# Antibody variants against an HTH araC/xylS-type domain-containing protein from Actinomycetes

Target sequence: MGHLPARRPAALDRLAERAGLSSRSLARRFTEQLGTSPGKWLLRQRLDAARVMLEQTDLPVETIATRVGLTSAVNLRRRFRAYLGTTPGAYRRTFGQP

Starting heavy and light chains, each numbered sequentially: VH: QVQLQESGPGLVAPSQSLSITCTVSGFSLTRYAVNWVRQPPGKGLEWLGMIFRRGTTDYNSALKSRLSISKDNSKSQVFLKMNSLHTDDTARYYCARSDDTGFDYWGQGTTLTVSS VL: DIVLTQSPASLSASVGETVTITCRASGNFEIDIAWYQQKQGKSPQLLVYYTDKLADGVPSRFSGSGSGTQYSLKINSLQPEDFGSYYCQHASTSQPTFGGGTKLEIK

Folding the sequences together gives this model.
């Protein structure tokens, strides 16, 4: 799956500013130290947060997408399937707390 | 076999309250949401509301003040209550299961007539 | 709340024809659409979810598509059992509202 190539997420630019680094320098350090790009890392963090919300709440997928910083439920469903191999609904059905 | 079955009073007077029960089998109410949908004679489908697996509810915003949905997980039953009935509430009422992929199983529906 | 506008409201077609039913969403962001078939006197049945995924047991002559505000259900090579009403739905875990329906009749 390809990440959209057009733009770096604003959260990563803010992280680079706080660290006193250019966005390119931050990307290099992520690759060297974490073995992944900052964008891929951020996406995984957002999807992990969504996974936890699916387990622990009845929040609608639409609300979860907004809270974790994804653009839409459609985006969350697509990304979540790519990440975990299942849908948010099926995941919640299997792993959700009663 | 996944099944949903609605049962209700059939005929109710205006200004009274409606209570309909959806009895489910073949799946657990702790894993799926259940939705209520109605269809007036000759008209389309109107979503009324739902109860999520953990008990949170959501309602059609136009009808919210008159609706209450609850469930009993141990009895595999979901309940719809609608207050202040009007003749326009005459419809076939369905319950349907969902989990984010659309409503994959529906009951056969029960007809409510609101008439003096 | 998303309002779904289906067109046409009714459609006449012959067995073997290909028809397309459309569903326009009121928002300006992408959503997922489900499609349902309702035969006379029966409960609705799920055909398509997530805009373009066929539900289990649905014949491959049905297909869903679309993005943004425009969504479609296409039925290739109509069969006698395909006549009835069709509804689109905002496939949301909250406020899953329906379009107004399309009645597909035999010509």
């Amino acid at each position: 799956m390809g990440h959209l190539p057009a733009r770096r997420p604003a959260a990563l630019d803010r992280l680079a500013e706080r660290a006193g680094l250019s966005s390119r320098s931050l990307a290099r350090r992520f690759t060297e130290q974490l073995g992944t790009s900052p964008g891929k890392w951020l996406l995984r963090q957002r999807l992990d947060a969504a996974r936890v919300m699916l387990e622990q709440t009845d929040l609608p997928v639409e609300t979860i997408a907004t809270r974790v910083g994804l653009t839409s439920a459609v985006n969350l469903r697509r990304r979540f399937r790519a990440y975990l191999g299942t849908t948010p609904g099926a995941y919640r059905r299997t792993f959700g707390q009663p | 076999q996944v099944q949903l079955q609605e049962s209700g009073p059939g005929l109710v007077a205006p200004s009274q309250s409606l209570s309909i029960t959806c009895t489910v089998s073949g799946f657990s109410l702790t894993r799926y949401a259940v939705n209520w949908v109605r269809q007036p004679p000759g008209k389309g489908l109107e979503w009324l509301g739902m109860i999520f697996r953990r008990g949170t509810t959501d309602y059609n915003s136009a009808l919210k003040s008159r609706l209450s949905i609850s469930k009993d997980n141990s009895k595999s039953q979901v309940f719809l209550k609608m207050n202040s009935l009007h003749t326009d509430d005459t419809a076939r009422y369905y319950c349907a299961r969902s989990d984010d992929t659309g409503f994959d199983y529906w009951g056969q529906g029960t007809t409510l007539t609101v008439s003096s | 709340d998303i309002v779904l506008t289906q067109s046409p409201a009714s459609l006449s077609a012959s067995v073997g024809e290909t028809v397309t039913i459309t569903c326009r969403a009121s928002g300006n962001f992408e959503i997922d659409i489900a499609w349902y078939q309702q035969k006379q006197g029966k409960s609705p049945q799920l055909l398509v979810y997530y805009t373009d995924k066929l539900a289990d047991g649905v014949p491959s002559r049905f297909s869903g598509s679309g993005s943004g505000t425009q969504y479609s259900l296409k039925i290739n090579s109509l069969q006698p059992e395909d006549f009835g009403s069709y509804y689109c739905q905002h496939a949301s875990t909250s406020q899953p509202t329906f379009g107004g329906g399309t009645k597909l009749e035999i010509k």

All structures and binding effects here are computed predictions, not experimental measurements.

## Heavy D99W with light Y50W, A91N and S92K

Problem: Heavy D99 forms a salt bridge with target R93, light Y50 rests against target R77 and T87, and light A91 and S92 graze target E62 and R77. How do these swaps compare with the starting design, our first reference?

Solution: The variant ranks lower and cannot be placed reliably. Losing the salt bridge may contribute, but no swap is tested alone.

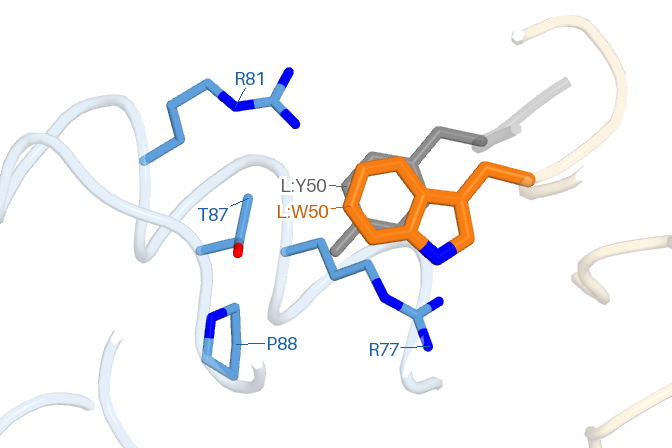
Light Y50W near target R77, R81 and T87, with the old side chain gray, the new one orange and target residues blue. The close-ups each come from a single predicted structure, whose polar contacts are dashed; the text counts only contacts that most of the models share.

## Light S94I

Problem: Light S94 sits against target P60. What does a branched, nonpolar side chain do here?

Solution: It is predicted to destabilize the complex, and the binding position becomes uncertain. The site may prefer a small, neutral, polar residue.

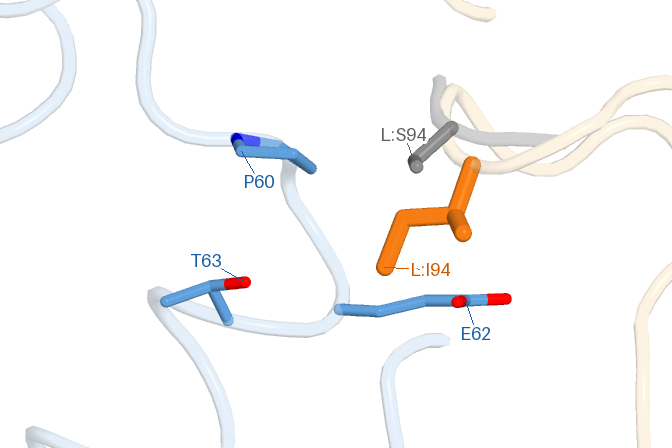
Light S94I beside target P60, E62 and T63.

## Heavy F52I

Problem: Heavy F52 lies against target D58. What happens without its ring?

Solution: The swap is predicted to be tolerated, and the reference stays. I52 still meets D58. Heavy R53 and R54 gain salt bridges to D58 but lose contacts with target L54, Q56 and T57, changes that may cancel out.

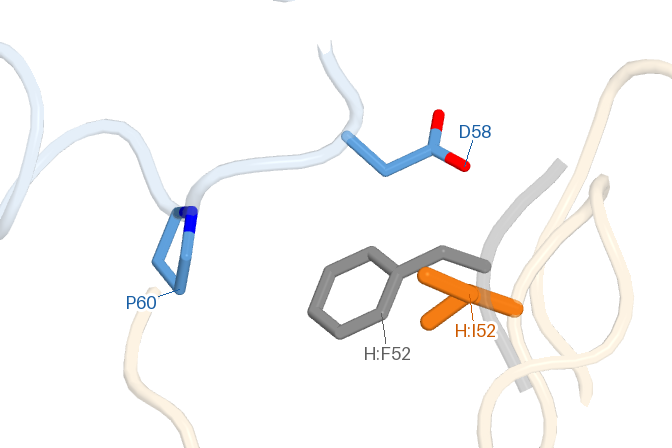
Heavy F52I beside target D58 and P60.

## Heavy Y32F with light A91I, S92N and T93V

Problem: Heavy Y32 hydrogen-bonds to target R93, light T93 does so to target E62, and light A91 and S92 skim target E62 and R77. How does this less polar set fare?

Solution: It is predicted to bind worse, with no dependable placement. Losing hydroxyl groups near E62 could matter, though the swaps cannot be separated.

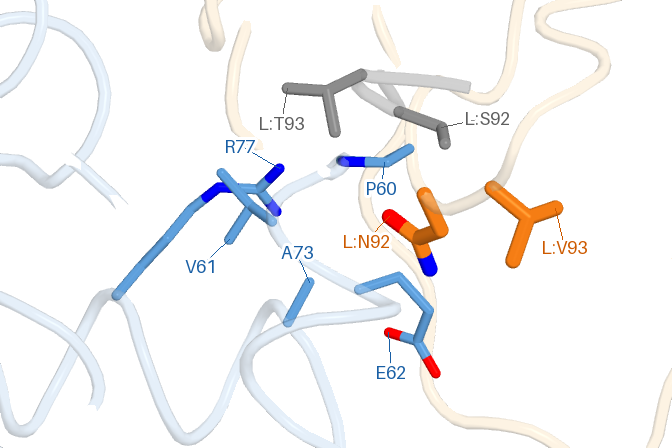
Light S92N and T93V near target P60, E62 and R77.

## Heavy R53A, D99F and D100V with light S92N

Problem: Heavy R53 hydrogen-bonds to the backbone of target L54 and Q97. Heavy D99 and D100 pair with target R93 and R77 respectively, while light S92 brushes target E62 and R77. What follows when those charges go?

Solution: The variant ranks below the reference, and its docking is unresolved. Removing several polar anchors together is a plausible cause.

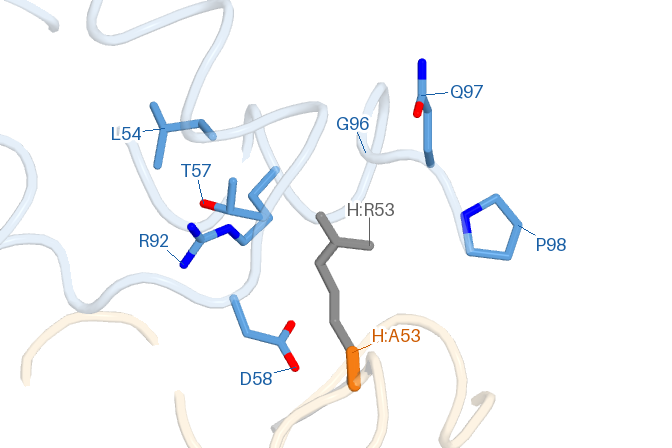
Heavy R53A, laid onto the reference pose, near target L54, R92 and Q97.

## Light T93E

Problem: Light T93 hydrogen-bonds to target E62 through both side chain and backbone. What does an acid do beside this acid?

Solution: The swap is predicted to be advantageous and joins the reference. E93 keeps the backbone bond, meets target P60, hydrogen-bonds to the target V61 backbone and forms a salt bridge with target R92. Reaching R92 probably outweighs repulsion from E62.

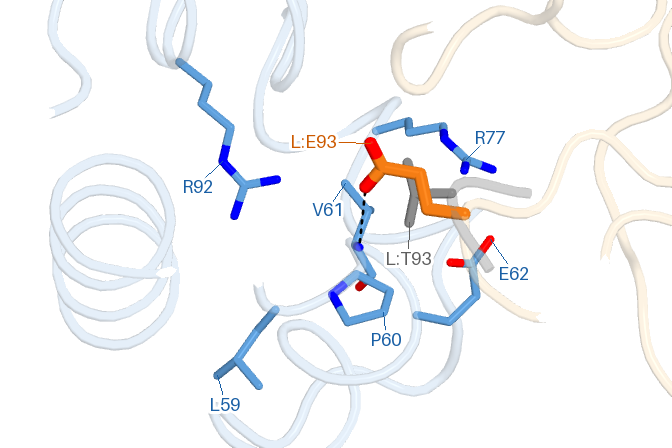
Light T93E among target P60, V61, E62 and R92.

## Heavy R31F and R54Y

Problem: Heavy R31 now only grazes target R93. Heavy R54 hydrogen-bonds to the backbone of target Q56, Q97 and P98 and lies along target T57 and D58. How do aromatics compare?

Solution: The pair is predicted to be severely damaging, leaving no trustworthy pose. R54 has more contacts to lose and is the likelier cause, although it is not isolated.

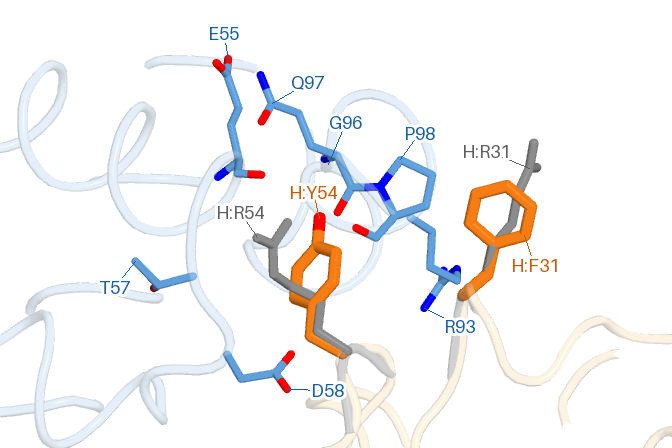
Heavy R31F and R54Y, laid onto the reference pose, near target D58, R93 and Q97.

## Heavy D100F

Problem: Heavy D100 forms a salt bridge with target R77, hydrogen-bonds to the target G89 backbone and touches target V61 and P88. What if it becomes a hydrophobic ring?

Solution: Predicted binding is far worse, and the antibody has no clear placement. This single swap suggests that the site needs a compact acid to pair with R77.

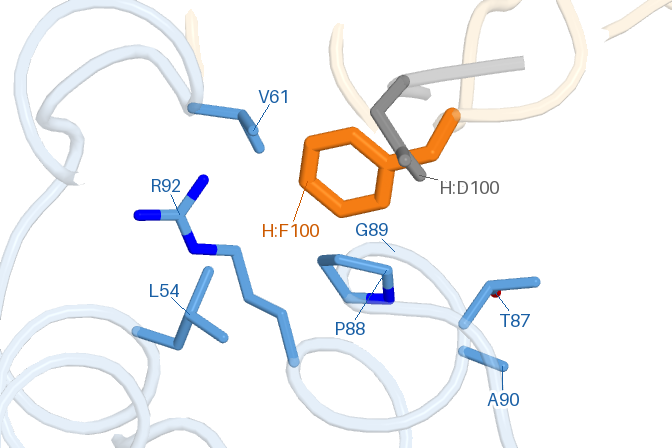
Heavy D100F, laid onto the reference pose, near target V61, P88 and G89.

## Light E30S and S94W

Problem: Light E30 leans on target V74, and light S94 on target P60. What comes of shrinking one and enlarging the other?

Solution: The variant ranks far lower, with its pose in doubt. Crowding at position 94 would fit the isoleucine result, but losing E30 may also count.

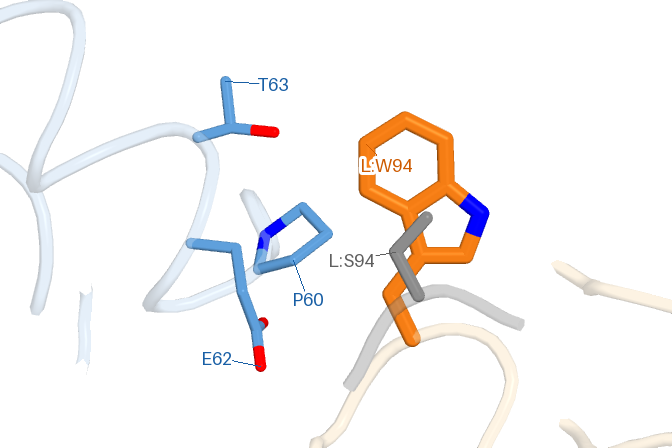
Light S94W beside target P60, E62 and T63.

## Heavy Y32L and F52R

Problem: Heavy Y32 touches and hydrogen-bonds to target R93, while heavy F52 contacts target D58. What is the effect of replacing both rings?

Solution: The pair is predicted to stabilize the complex greatly, and both swaps enter the reference. L32 touches R93 without the hydrogen bond, and R52 rests on D58. Heavy R31 and R53 gain backbone bonds to target G96 and T57 respectively. Positive charge near D58 may help, but R52 shows no salt bridge, and neither swap can take sole credit.

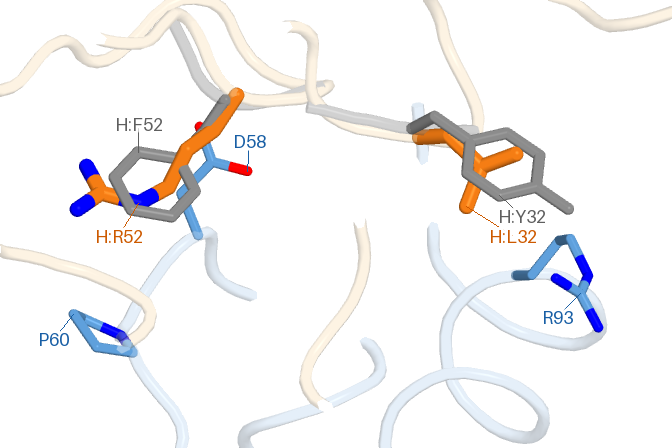
Heavy Y32L and F52R with target D58, P60 and R93.

## Light S92E

Problem: Light S92 now hydrogen-bonds to target E62. How does another glutamate fare in this loop?

Solution: This one is predicted to bind worse. E92 presses against E62 without the hydrogen bond, and light S94 loses touch with target P60. Unlike light E93, it finds no positive partner, so repulsion probably dominates.

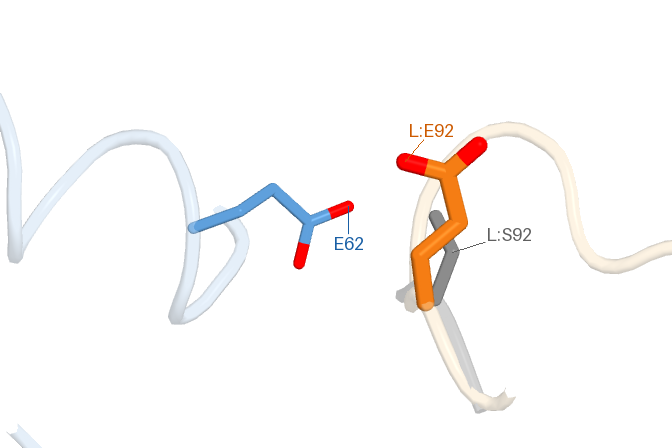
Light S92E beside target E62.

## Heavy D100S with light Y49D, T51E and A91Y

Problem: Heavy D100 pairs with target R77, to which the light A91 backbone also hydrogen-bonds. Light Y49, in the framework, and T51 lightly contact target R81 and R78 respectively. What results from redistributing the negative charge?

Solution: The set is predicted to destabilize the complex strongly, and no reliable pose emerges. The added acids apparently cannot make up for losing D100, though any of the swaps may contribute.

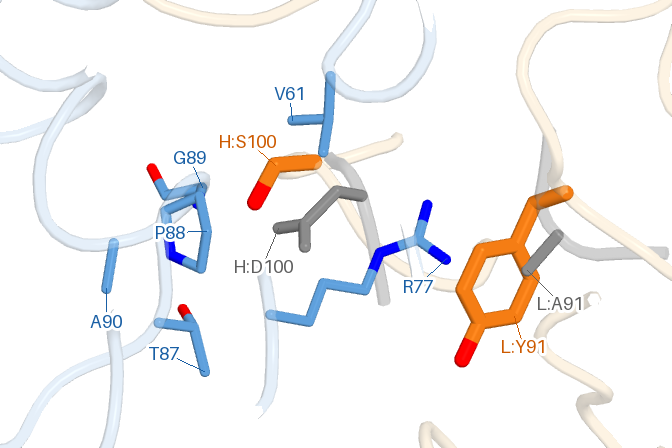
Heavy D100S and light A91Y, laid onto the reference pose, near target V61, R77 and G89.

## Heavy R31E with light F29K, K53R and A91Q

Problem: Heavy R31 touches target R93 and hydrogen-bonds to the backbone of target R93 and G96. Light F29 has no lasting target contact, K53 grazes target R81, and the A91 backbone bonds to target R77. Where does this combination rank?

Solution: It ranks higher, and all its swaps are carried forward. Heavy E31 forms a salt bridge with R93, while heavy R53 shifts its backbone bonds toward target R92 and G96. Light Q91 keeps the R77 bond, K29 still has no steady partner, and light R53 sits near the like-charged R81. The new salt bridge is the likeliest benefit, but it is not tested alone.

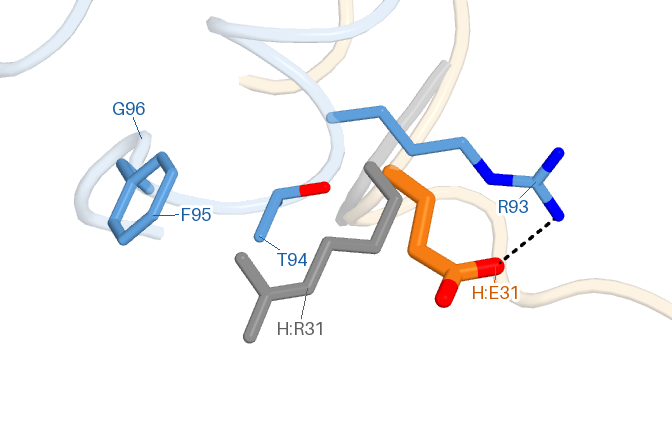
Heavy R31E near target R93 and G96.

## Heavy D100Q and light E30S

Problem: Heavy D100 contacts target V61 and pairs with target R77. Light E30 now hydrogen-bonds to target S72 and touches target V74. How do neutral polar residues compare?

Solution: The variant is predicted to bind much worse and lacks a credible pose. Polarity alone seems not to replace the charge of D100, although the E30 swap clouds that inference.

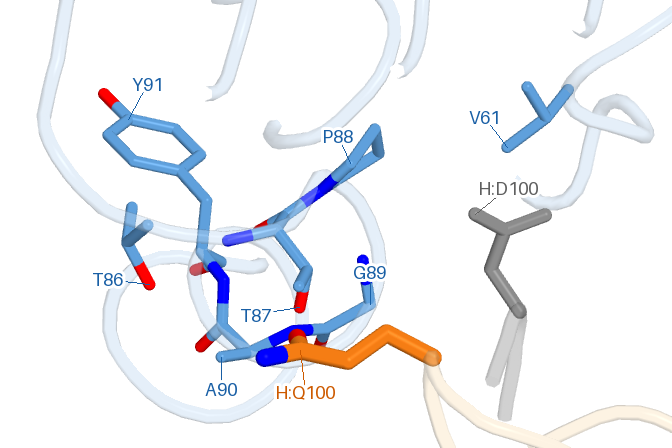
Heavy D100Q, laid onto the reference pose, near target V61, P88 and G89.

## Heavy G55R

Problem: The heavy G55 backbone hydrogen-bonds to target D58. What does an arginine change?

Solution: The ranking is about level, so the reference keeps glycine. R55 merely brushes D58, and heavy R53 loses its bond to the target R92 backbone. The added charge forms no salt bridge, which may explain the lack of gain.

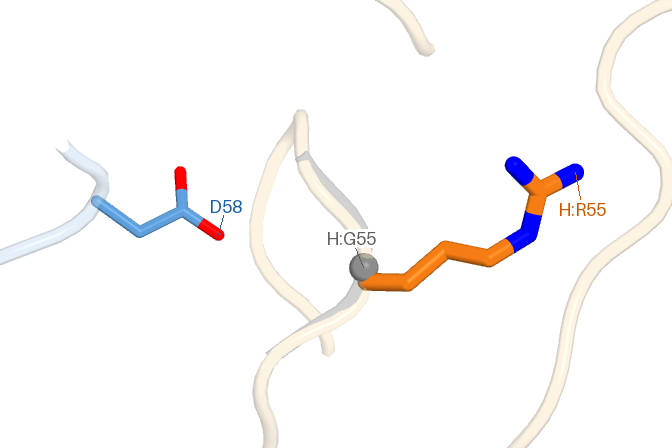
Heavy G55R beside target D58.

## Heavy R53S

Problem: Heavy R53 lies against target R92 and G96 and hydrogen-bonds to their backbones, despite sharing a positive charge with R92. What happens with a short, neutral residue?

Solution: The swap is predicted to be highly damaging. S53 only skims target D58, and light Q91 loses its bond to target R77. Arginine's reach to the target backbone seems worth more than the repulsion costs.

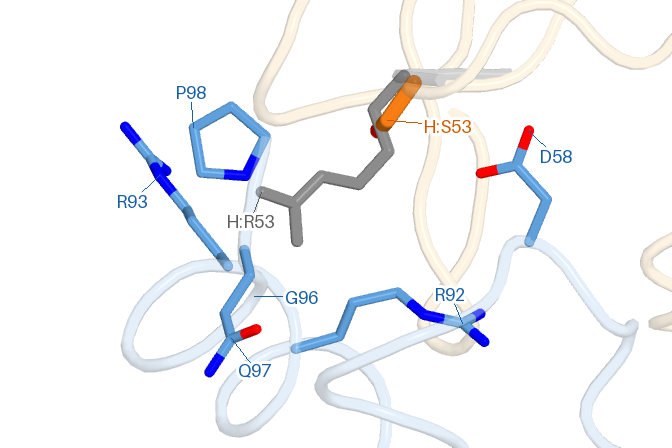
Heavy R53S near target D58, R92 and G96.

## Heavy D100I and T101V with light D32R and S94D

Problem: Heavy D100 and light D32 both form salt bridges with target R77. Heavy T101 touches target T87, and light S94 now hydrogen-bonds to target E62. How does the complex respond to these swaps?

Solution: It ranks much lower, and its arrangement is uncertain. R77 loses these acidic partners, while like charges are introduced near both R77 and E62. Any of this could explain the drop.

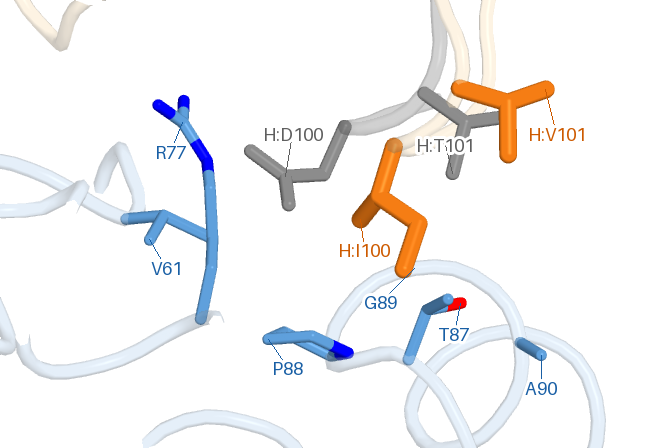
Heavy D100I and T101V, laid onto the reference pose, near target V61, R77 and T87.

## The final design and what the target favors

The best design carries heavy R31E, Y32L and F52R with light F29K, K53R, A91Q and T93E. It ranks far higher than the start, and its interface is predicted with confidence.

Final sequences: VH: QVQLQESGPGLVAPSQSLSITCTVSGFSLTELAVNWVRQPPGKGLEWLGMIRRRGTTDYNSALKSRLSISKDNSKSQVFLKMNSLHTDDTARYYCARSDDTGFDYWGQGTTLTVSS VL: DIVLTQSPASLSASVGETVTITCRASGNKEIDIAWYQQKQGKSPQLLVYYTDRLADGVPSRFSGSGSGTQYSLKINSLQPEDFGSYYCQHQSESQPTFGGGTKLEIK

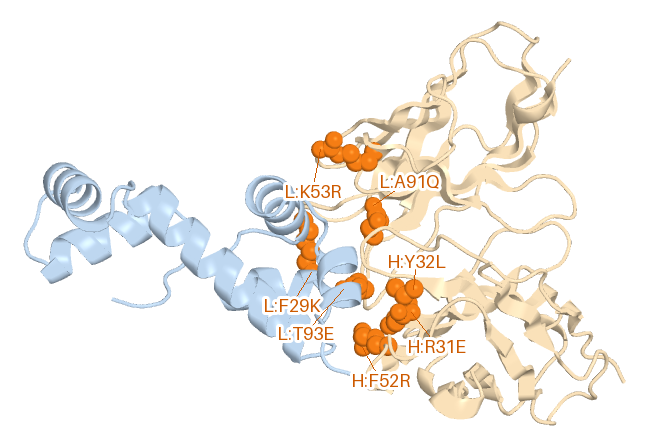
The whole final complex, with the target pale blue, the binder pale orange and side chains that differ from the start as orange spheres.

The predictions favor acids that reach the target's arginines: heavy D100 and light D32 for R77, light E93 for R92, and heavy E31 for R93. Every variant replacing D100 ranks lower.

They also favor long hydrogen-bond donors at heavy R53 and R54, which hold the target backbone at R92 and G96, and at Q56 and Q97, respectively. Heavy R52 through T56 surround target D58. Heavy positions 32 and 52 need no aromatic ring, and position 55 tolerates arginine without gain.

Near target E62, the predictions prefer small hydroxyl side chains at light S92 and S94. Light E30 and Y50 supply contacts with target V74 and T87, though neither is tested alone.

The changes to avoid, by these predictions, are removing the charge at heavy 100, shortening heavy R53, putting bulky hydrophobic residues at light 94, and placing an acid beside target E62 with no positive partner in reach.